The target was the hypervirulence associated protein TUDOR domain-containing protein from Halobacteriales.

Target sequence: MSDELSPNDLREGMEIELNWSPKGPGSGGTVEGEVTRVWRPEDDVREFTVREERINWNVYTEYRKPPVERVEIGEKDSGDSDPEAQTVGRLERIVLRSQ

Starting minibinder sequence: NYEEYPVDLKALSDEEQDALMNVQQARRIRRYIRKAPSSGNPAEQYRKIRYLMYLAVQYFRQGLSVEEIVRRIEEEIERQ

All structures and effects on binding described here were predicted by computation, not measured.

## Step 1: L9K

L9K left predicted affinity about the same, so the starting design remained the reference, the best design so far. In the binder's N-terminal loop, leucine had rested against target E62. Lysine added a salt bridge to it and touched target Y63, but losses elsewhere, including a backbone hydrogen bond from binder K10, may have offset this.

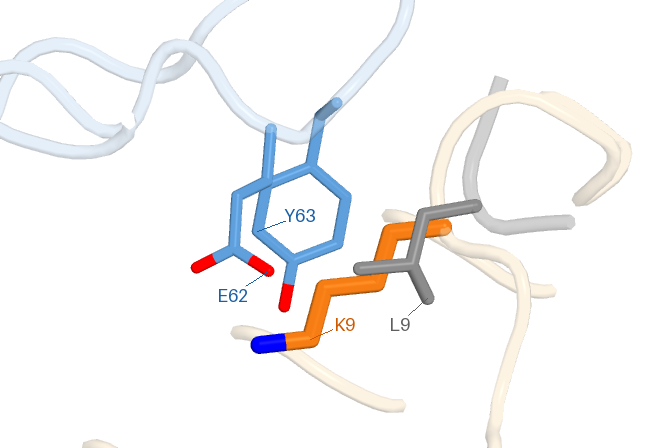
L9K beside target E62 and Y63, with the old side chain gray, the new one orange and target residues blue. The close-ups each come from a single predicted structure, whose polar contacts are dashed; a bond that most other predictions lack is treated as absent in the text.

## Step 2: M53K

With M53K the modelled interface improved, and this design became the reference. The methionine, in helix 3, had made no lasting target contact. Lysine formed a salt bridge with target E62, which probably outweighed the loss of backbone hydrogen bonds between the binder's loop and target R64.

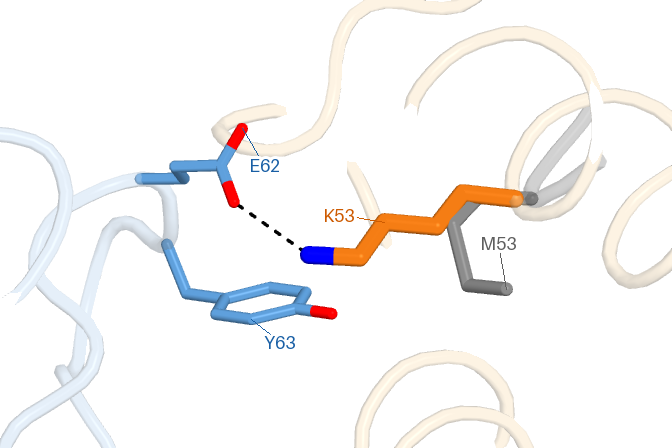
M53K with target E62 and Y63.

## Step 3: Q17H

Q17H was expected to reduce affinity and was dropped. In helix 1, glutamine had lain against target Y63 and hydrogen-bonded to the backbone of target K65. Histidine kept only the Y63 contact, and its rigid ring may have fitted this site poorly.

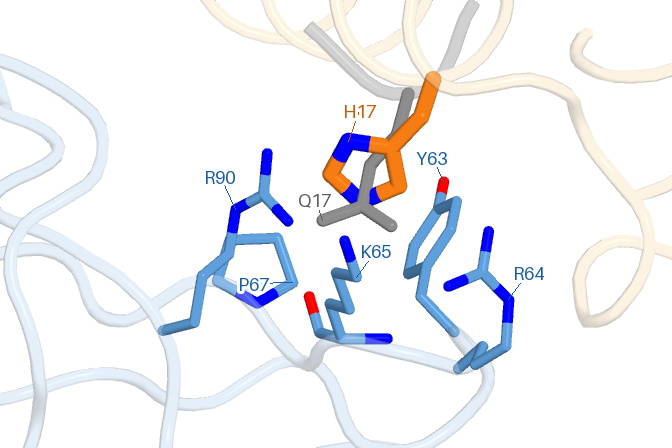
Q17H among target Y63, R64, K65, P67 and R90.

## Step 4: R50Q

R50Q made little difference to the modelled interface, and the reference stood. This helix 3 arginine had only grazed target E62, and glutamine merely brushed target R46 and E62, so little seemed to be at stake.

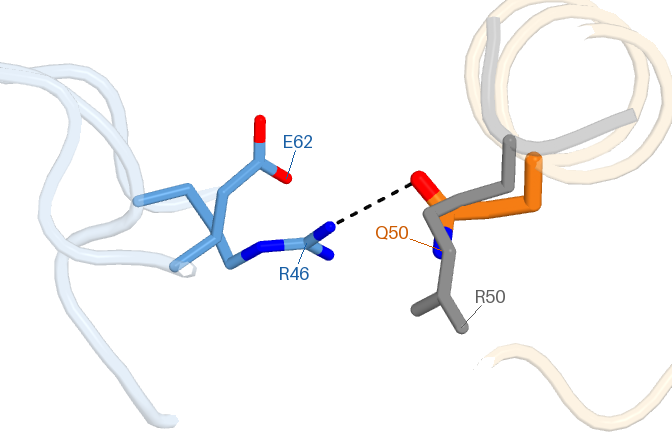
R50Q near target R46 and E62.

## Step 5: Q17Y

The modelled interface deteriorated sharply with Q17Y, which was discarded. Tyrosine touched target Y63, P67 and R90 but gave up the hydrogen bond to target K65. Binder M21 also lost target Y60, and binder R34 its salt bridge with target E47, suggesting that a bulky ring disturbed the wider fit.

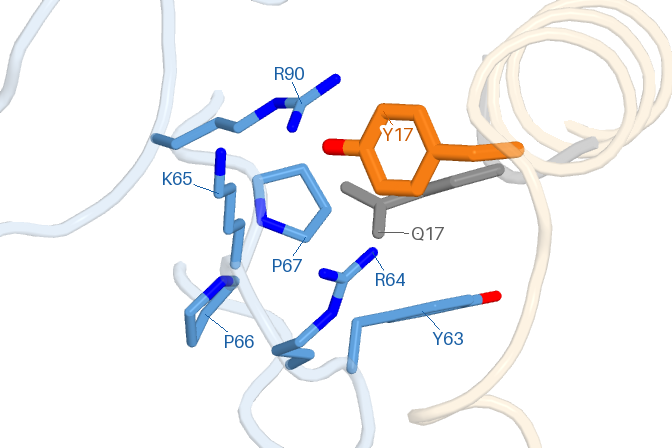
Q17Y with target Y63 through P67 and R90.

## Step 6: Q17A and R27G

Together, Q17A and R27G were expected to enhance affinity, and both entered the reference. Alanine still met target Y63 without bonding to K65, while glycine in helix 2 gave up a hydrogen bond to the backbone of target D82. Binder K10 and L12 regained their backbone bonds to target R64. Smaller side chains may have let the binder settle better, though neither mutation could be credited alone.

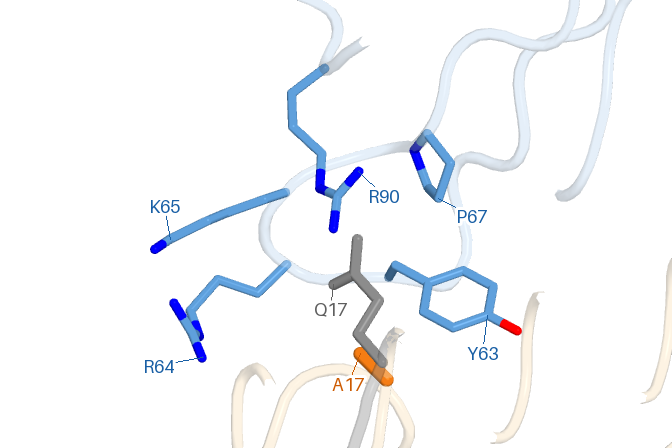
Q17A among target Y63, R64, K65, P67 and R90.

## Step 7: L12W and D14W

L12W with D14W was expected to reduce affinity greatly, and neither was kept. The backbone of loop residue L12 had bonded to target R64, and D14 in helix 1 had formed salt bridges with target R64 and K65. The variant could not be placed reliably, so lost charge pairing and added bulk remained only plausible causes.

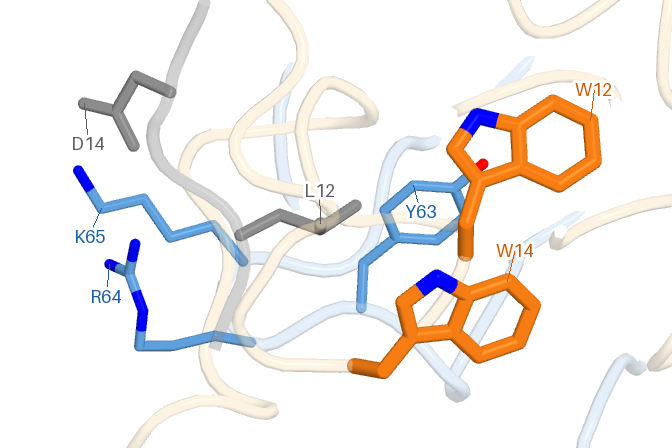
L12W and D14W laid onto the reference pose, with target Y63, R64 and K65.

## Step 8: Q25K

Under Q25K the modelled interface deteriorated, so glutamine stayed. From helix 1, it had hydrogen-bonded to target E69 and T87, whereas lysine hardly engaged either, despite a charge complementary to the glutamate. The site apparently suited an amide, which can both donate and accept hydrogen bonds.

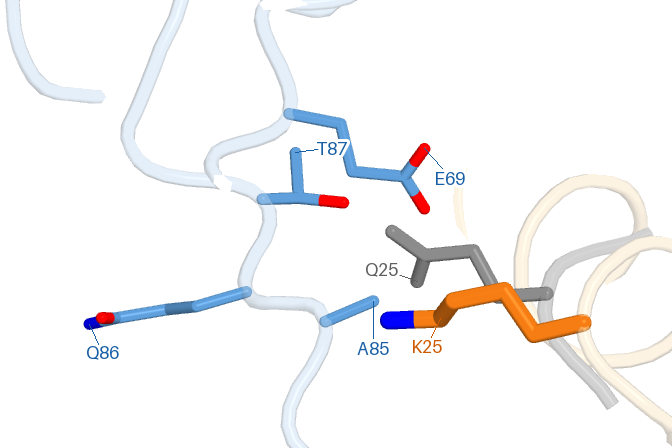
Q25K facing target E69, A85, Q86 and T87.

## Step 9: Y2E and K10S

Predicted affinity held roughly steady with Y2E and K10S, and the reference was retained. Neither residue at binder position 2 made lasting target contact. Serine at position 10 traded a backbone hydrogen bond to target R64 for one to target E62. Packing increased elsewhere, perhaps balancing the loss of binder K53's salt bridge and binder Q24's hydrogen bond to target Y63.

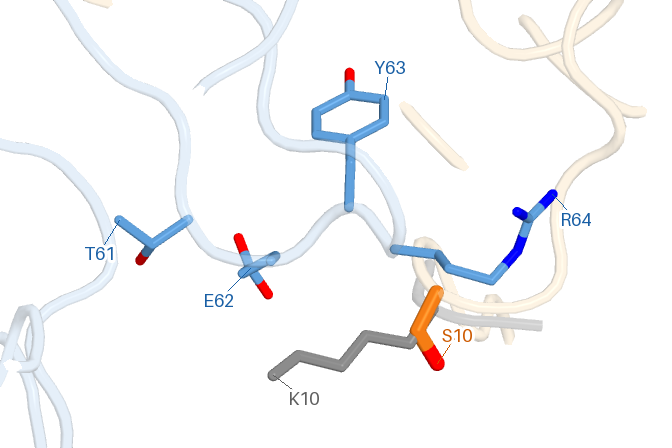
K10S alongside target T61, E62, Y63 and R64.

## Step 10: P37K

P37K improved the modelled interface and was carried forward. Proline in helix 2 had lacked a steady partner in the reference, but lysine lay against target W39 and formed a salt bridge with target E47. Its hydrocarbon stem and charged tip probably both helped, despite the like charge of target R37 nearby.

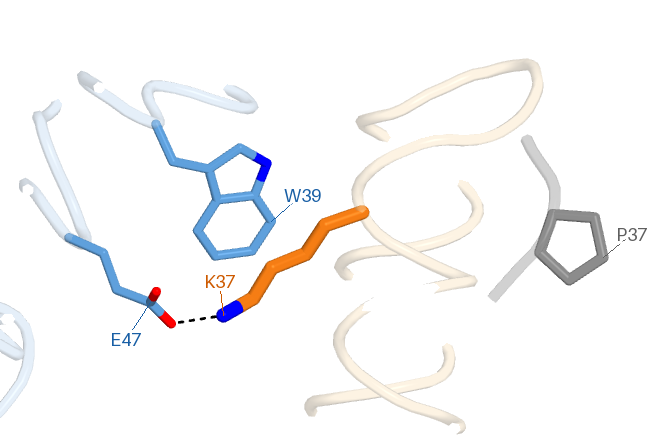
P37K with target W39 and E47, the old binder laid onto the new pose.

## Step 11: Y2R

Y2R had no clear effect on predicted affinity and was not adopted. Like tyrosine, arginine found no stable partner from this end of the loop. Elsewhere, binder Q45 gained a hydrogen bond to target W39, while binder Y46 lost one to target E62.

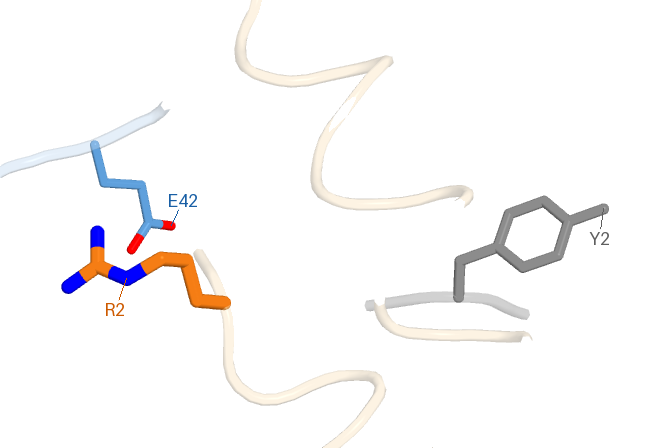
Y2R with target E42, the old binder laid onto the new pose.

## Step 12: D18N and Q25I

Combining D18N and Q25I made the modelled interface deteriorate markedly, and both were dropped. In helix 1, position 18 exchanged a salt bridge with target K23 for a hydrogen bond to target R90. Isoleucine could not replace glutamine's hydrogen bonds to target E69 and T87. Either loss could have contributed.

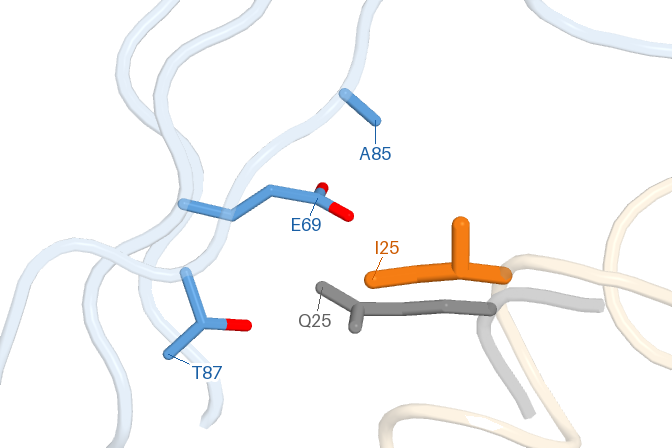
Q25I facing target E69, A85 and T87.

## Step 13: R50Q

Repeated on the current reference, R50Q again left predicted affinity essentially unchanged and was set aside. Arginine had no steady target contact here, and glutamine only skimmed target E62, consistent with a peripheral position.

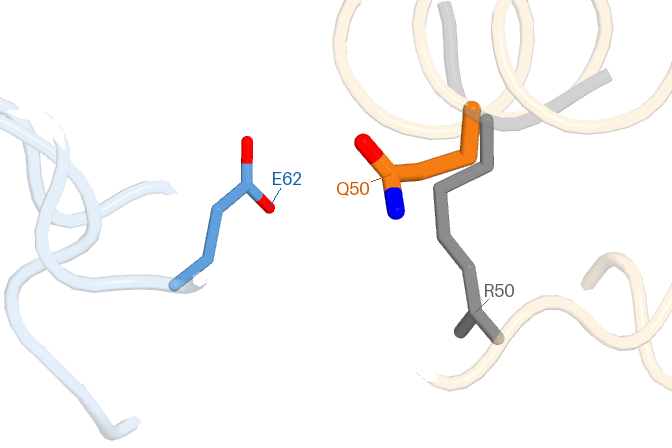
R50Q near target E62.

## Step 14: M21G

M21G was expected to reduce affinity severely, so methionine was retained. It had nestled from helix 1 against target Y60, Y63 and P67, and glycine kept none of these contacts. Removing the side chain probably left this hydrophobic patch unfilled, and glycine may also have loosened the helix.

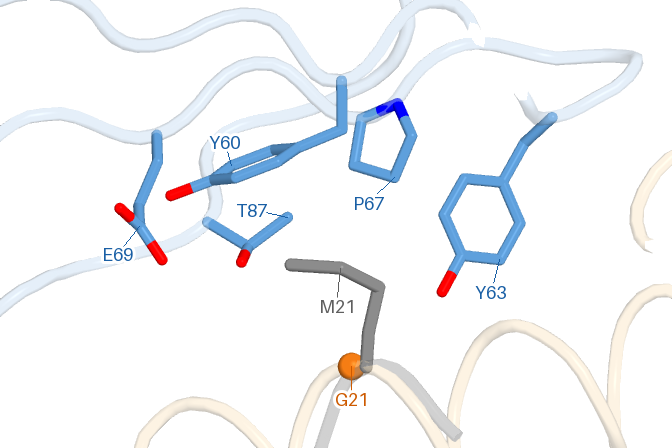
M21G with target Y60, Y63, P67, E69 and T87.

## Step 15: K10Q and G27R

After K10Q and G27R the modelled interface was comparable to the reference, which stayed. Glutamine bonded to the backbone of target E62, replacing lysine's bonds to target T61 and R64. The restored arginine leaned on target D82, but the rearranged contacts brought no evident net gain.

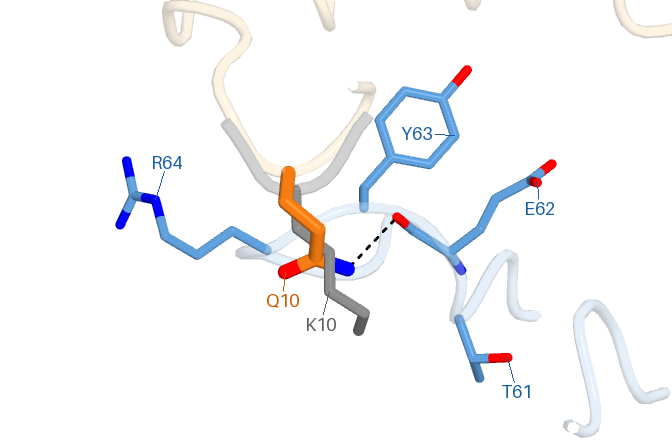
K10Q alongside target T61, E62, Y63 and R64.

## Step 16: K37R

K37R scarcely moved predicted affinity, and lysine was kept. Arginine preserved both the contact with target W39 and the salt bridge with target E47, suggesting that either long, positive side chain could serve.

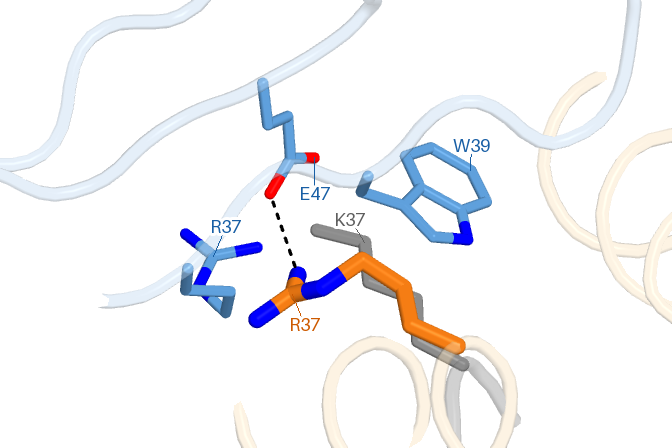
Binder K37R with target R37, W39 and E47.

## Step 17: L20F and G27K

With L20F and G27K, the modelled interface deteriorated substantially, and the pair was discarded. Leucine in helix 1 had sat against target Y63, which phenylalanine hardly reached, while lysine found no steady partner. Binder Y46 also lost its hydrogen bond to target E62. A poorly fitting ring was one possible cause, but the mutations were not tested separately.

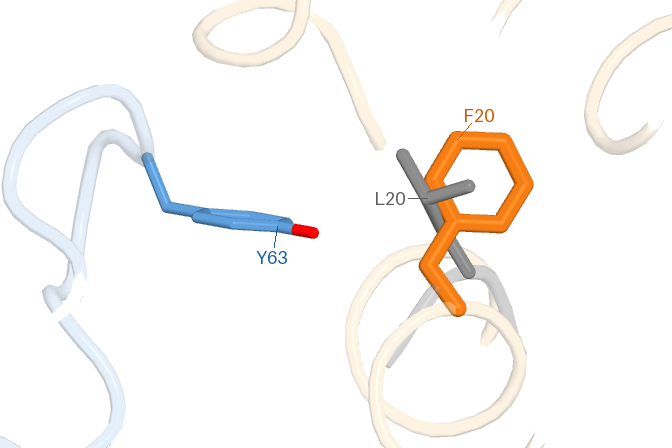
L20F beside target Y63.

## Step 18: L9R and D14W

L9R plus D14W was expected to reduce affinity steeply, leaving the reference in place. Leucine had touched target E62 and aspartate had paired with target R64 and K65, but no dependable pose emerged to show new contacts. Both variants carrying D14W fared this way, casting suspicion on it without isolating it.

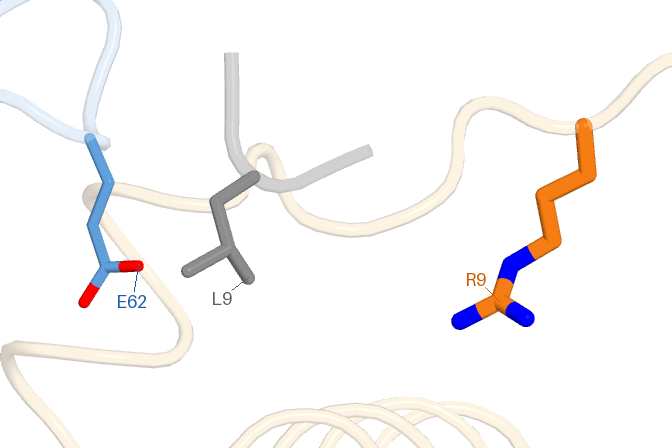
L9R laid onto the reference pose, with target E62.

## Step 19: K10W

K10W left the modelled interface on a par with the reference and was not taken up. Tryptophan lay against target Y63 and R64 but lacked lysine's hydrogen bonds to target T61 and R64. New packing may have compensated for the lost polar contacts.

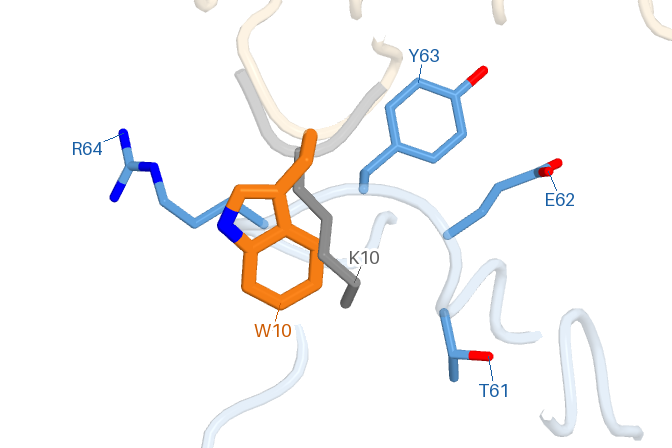
K10W alongside target T61, E62, Y63 and R64.

## What the predictions favored

The best design was the reference from step 10, carrying Q17A, R27G, P37K and M53K. Its interface was modelled with confidence and was greatly improved over the start.

Final sequence: NYEEYPVDLKALSDEEADALMNVQQAGRIRRYIRKAKSSGNPAEQYRKIRYLKYLAVQYFRQGLSVEEIVRRIEEEIERQ

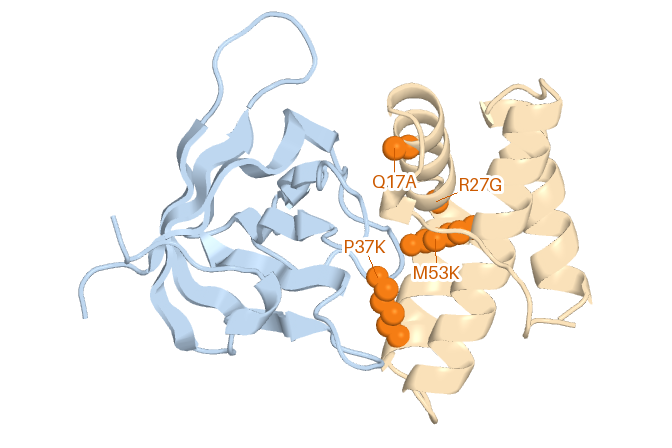
The final complex, with the target pale blue, the binder pale orange and side chains changed from the start as orange spheres.

The predictions favored a hydrophobic center on helix 1, with binder M21 covering target Y60, Y63 and P67, and binder L20 and a small A17 also meeting Y63. Around it they favored matched polar groups: an amide at binder position 25 for target E69 and T87 and, less certainly, acidic residues at binder position 14 for target R64 and K65 and at 18 for target K23.

On the other helices, long positive side chains were preferred: lysine at binder position 53 for target E62, and lysine or arginine at 37 for target W39 and E47. Binder positions 2, 9, 10 and 50 tolerated substitutions without clear benefit.

The predictions disfavored rings at binder position 17, glycine at 21 and lysine at 25. Tryptophan at 14, D18N with Q25I, and L20F with G27K also looked best avoided, although that evidence came only from paired mutations.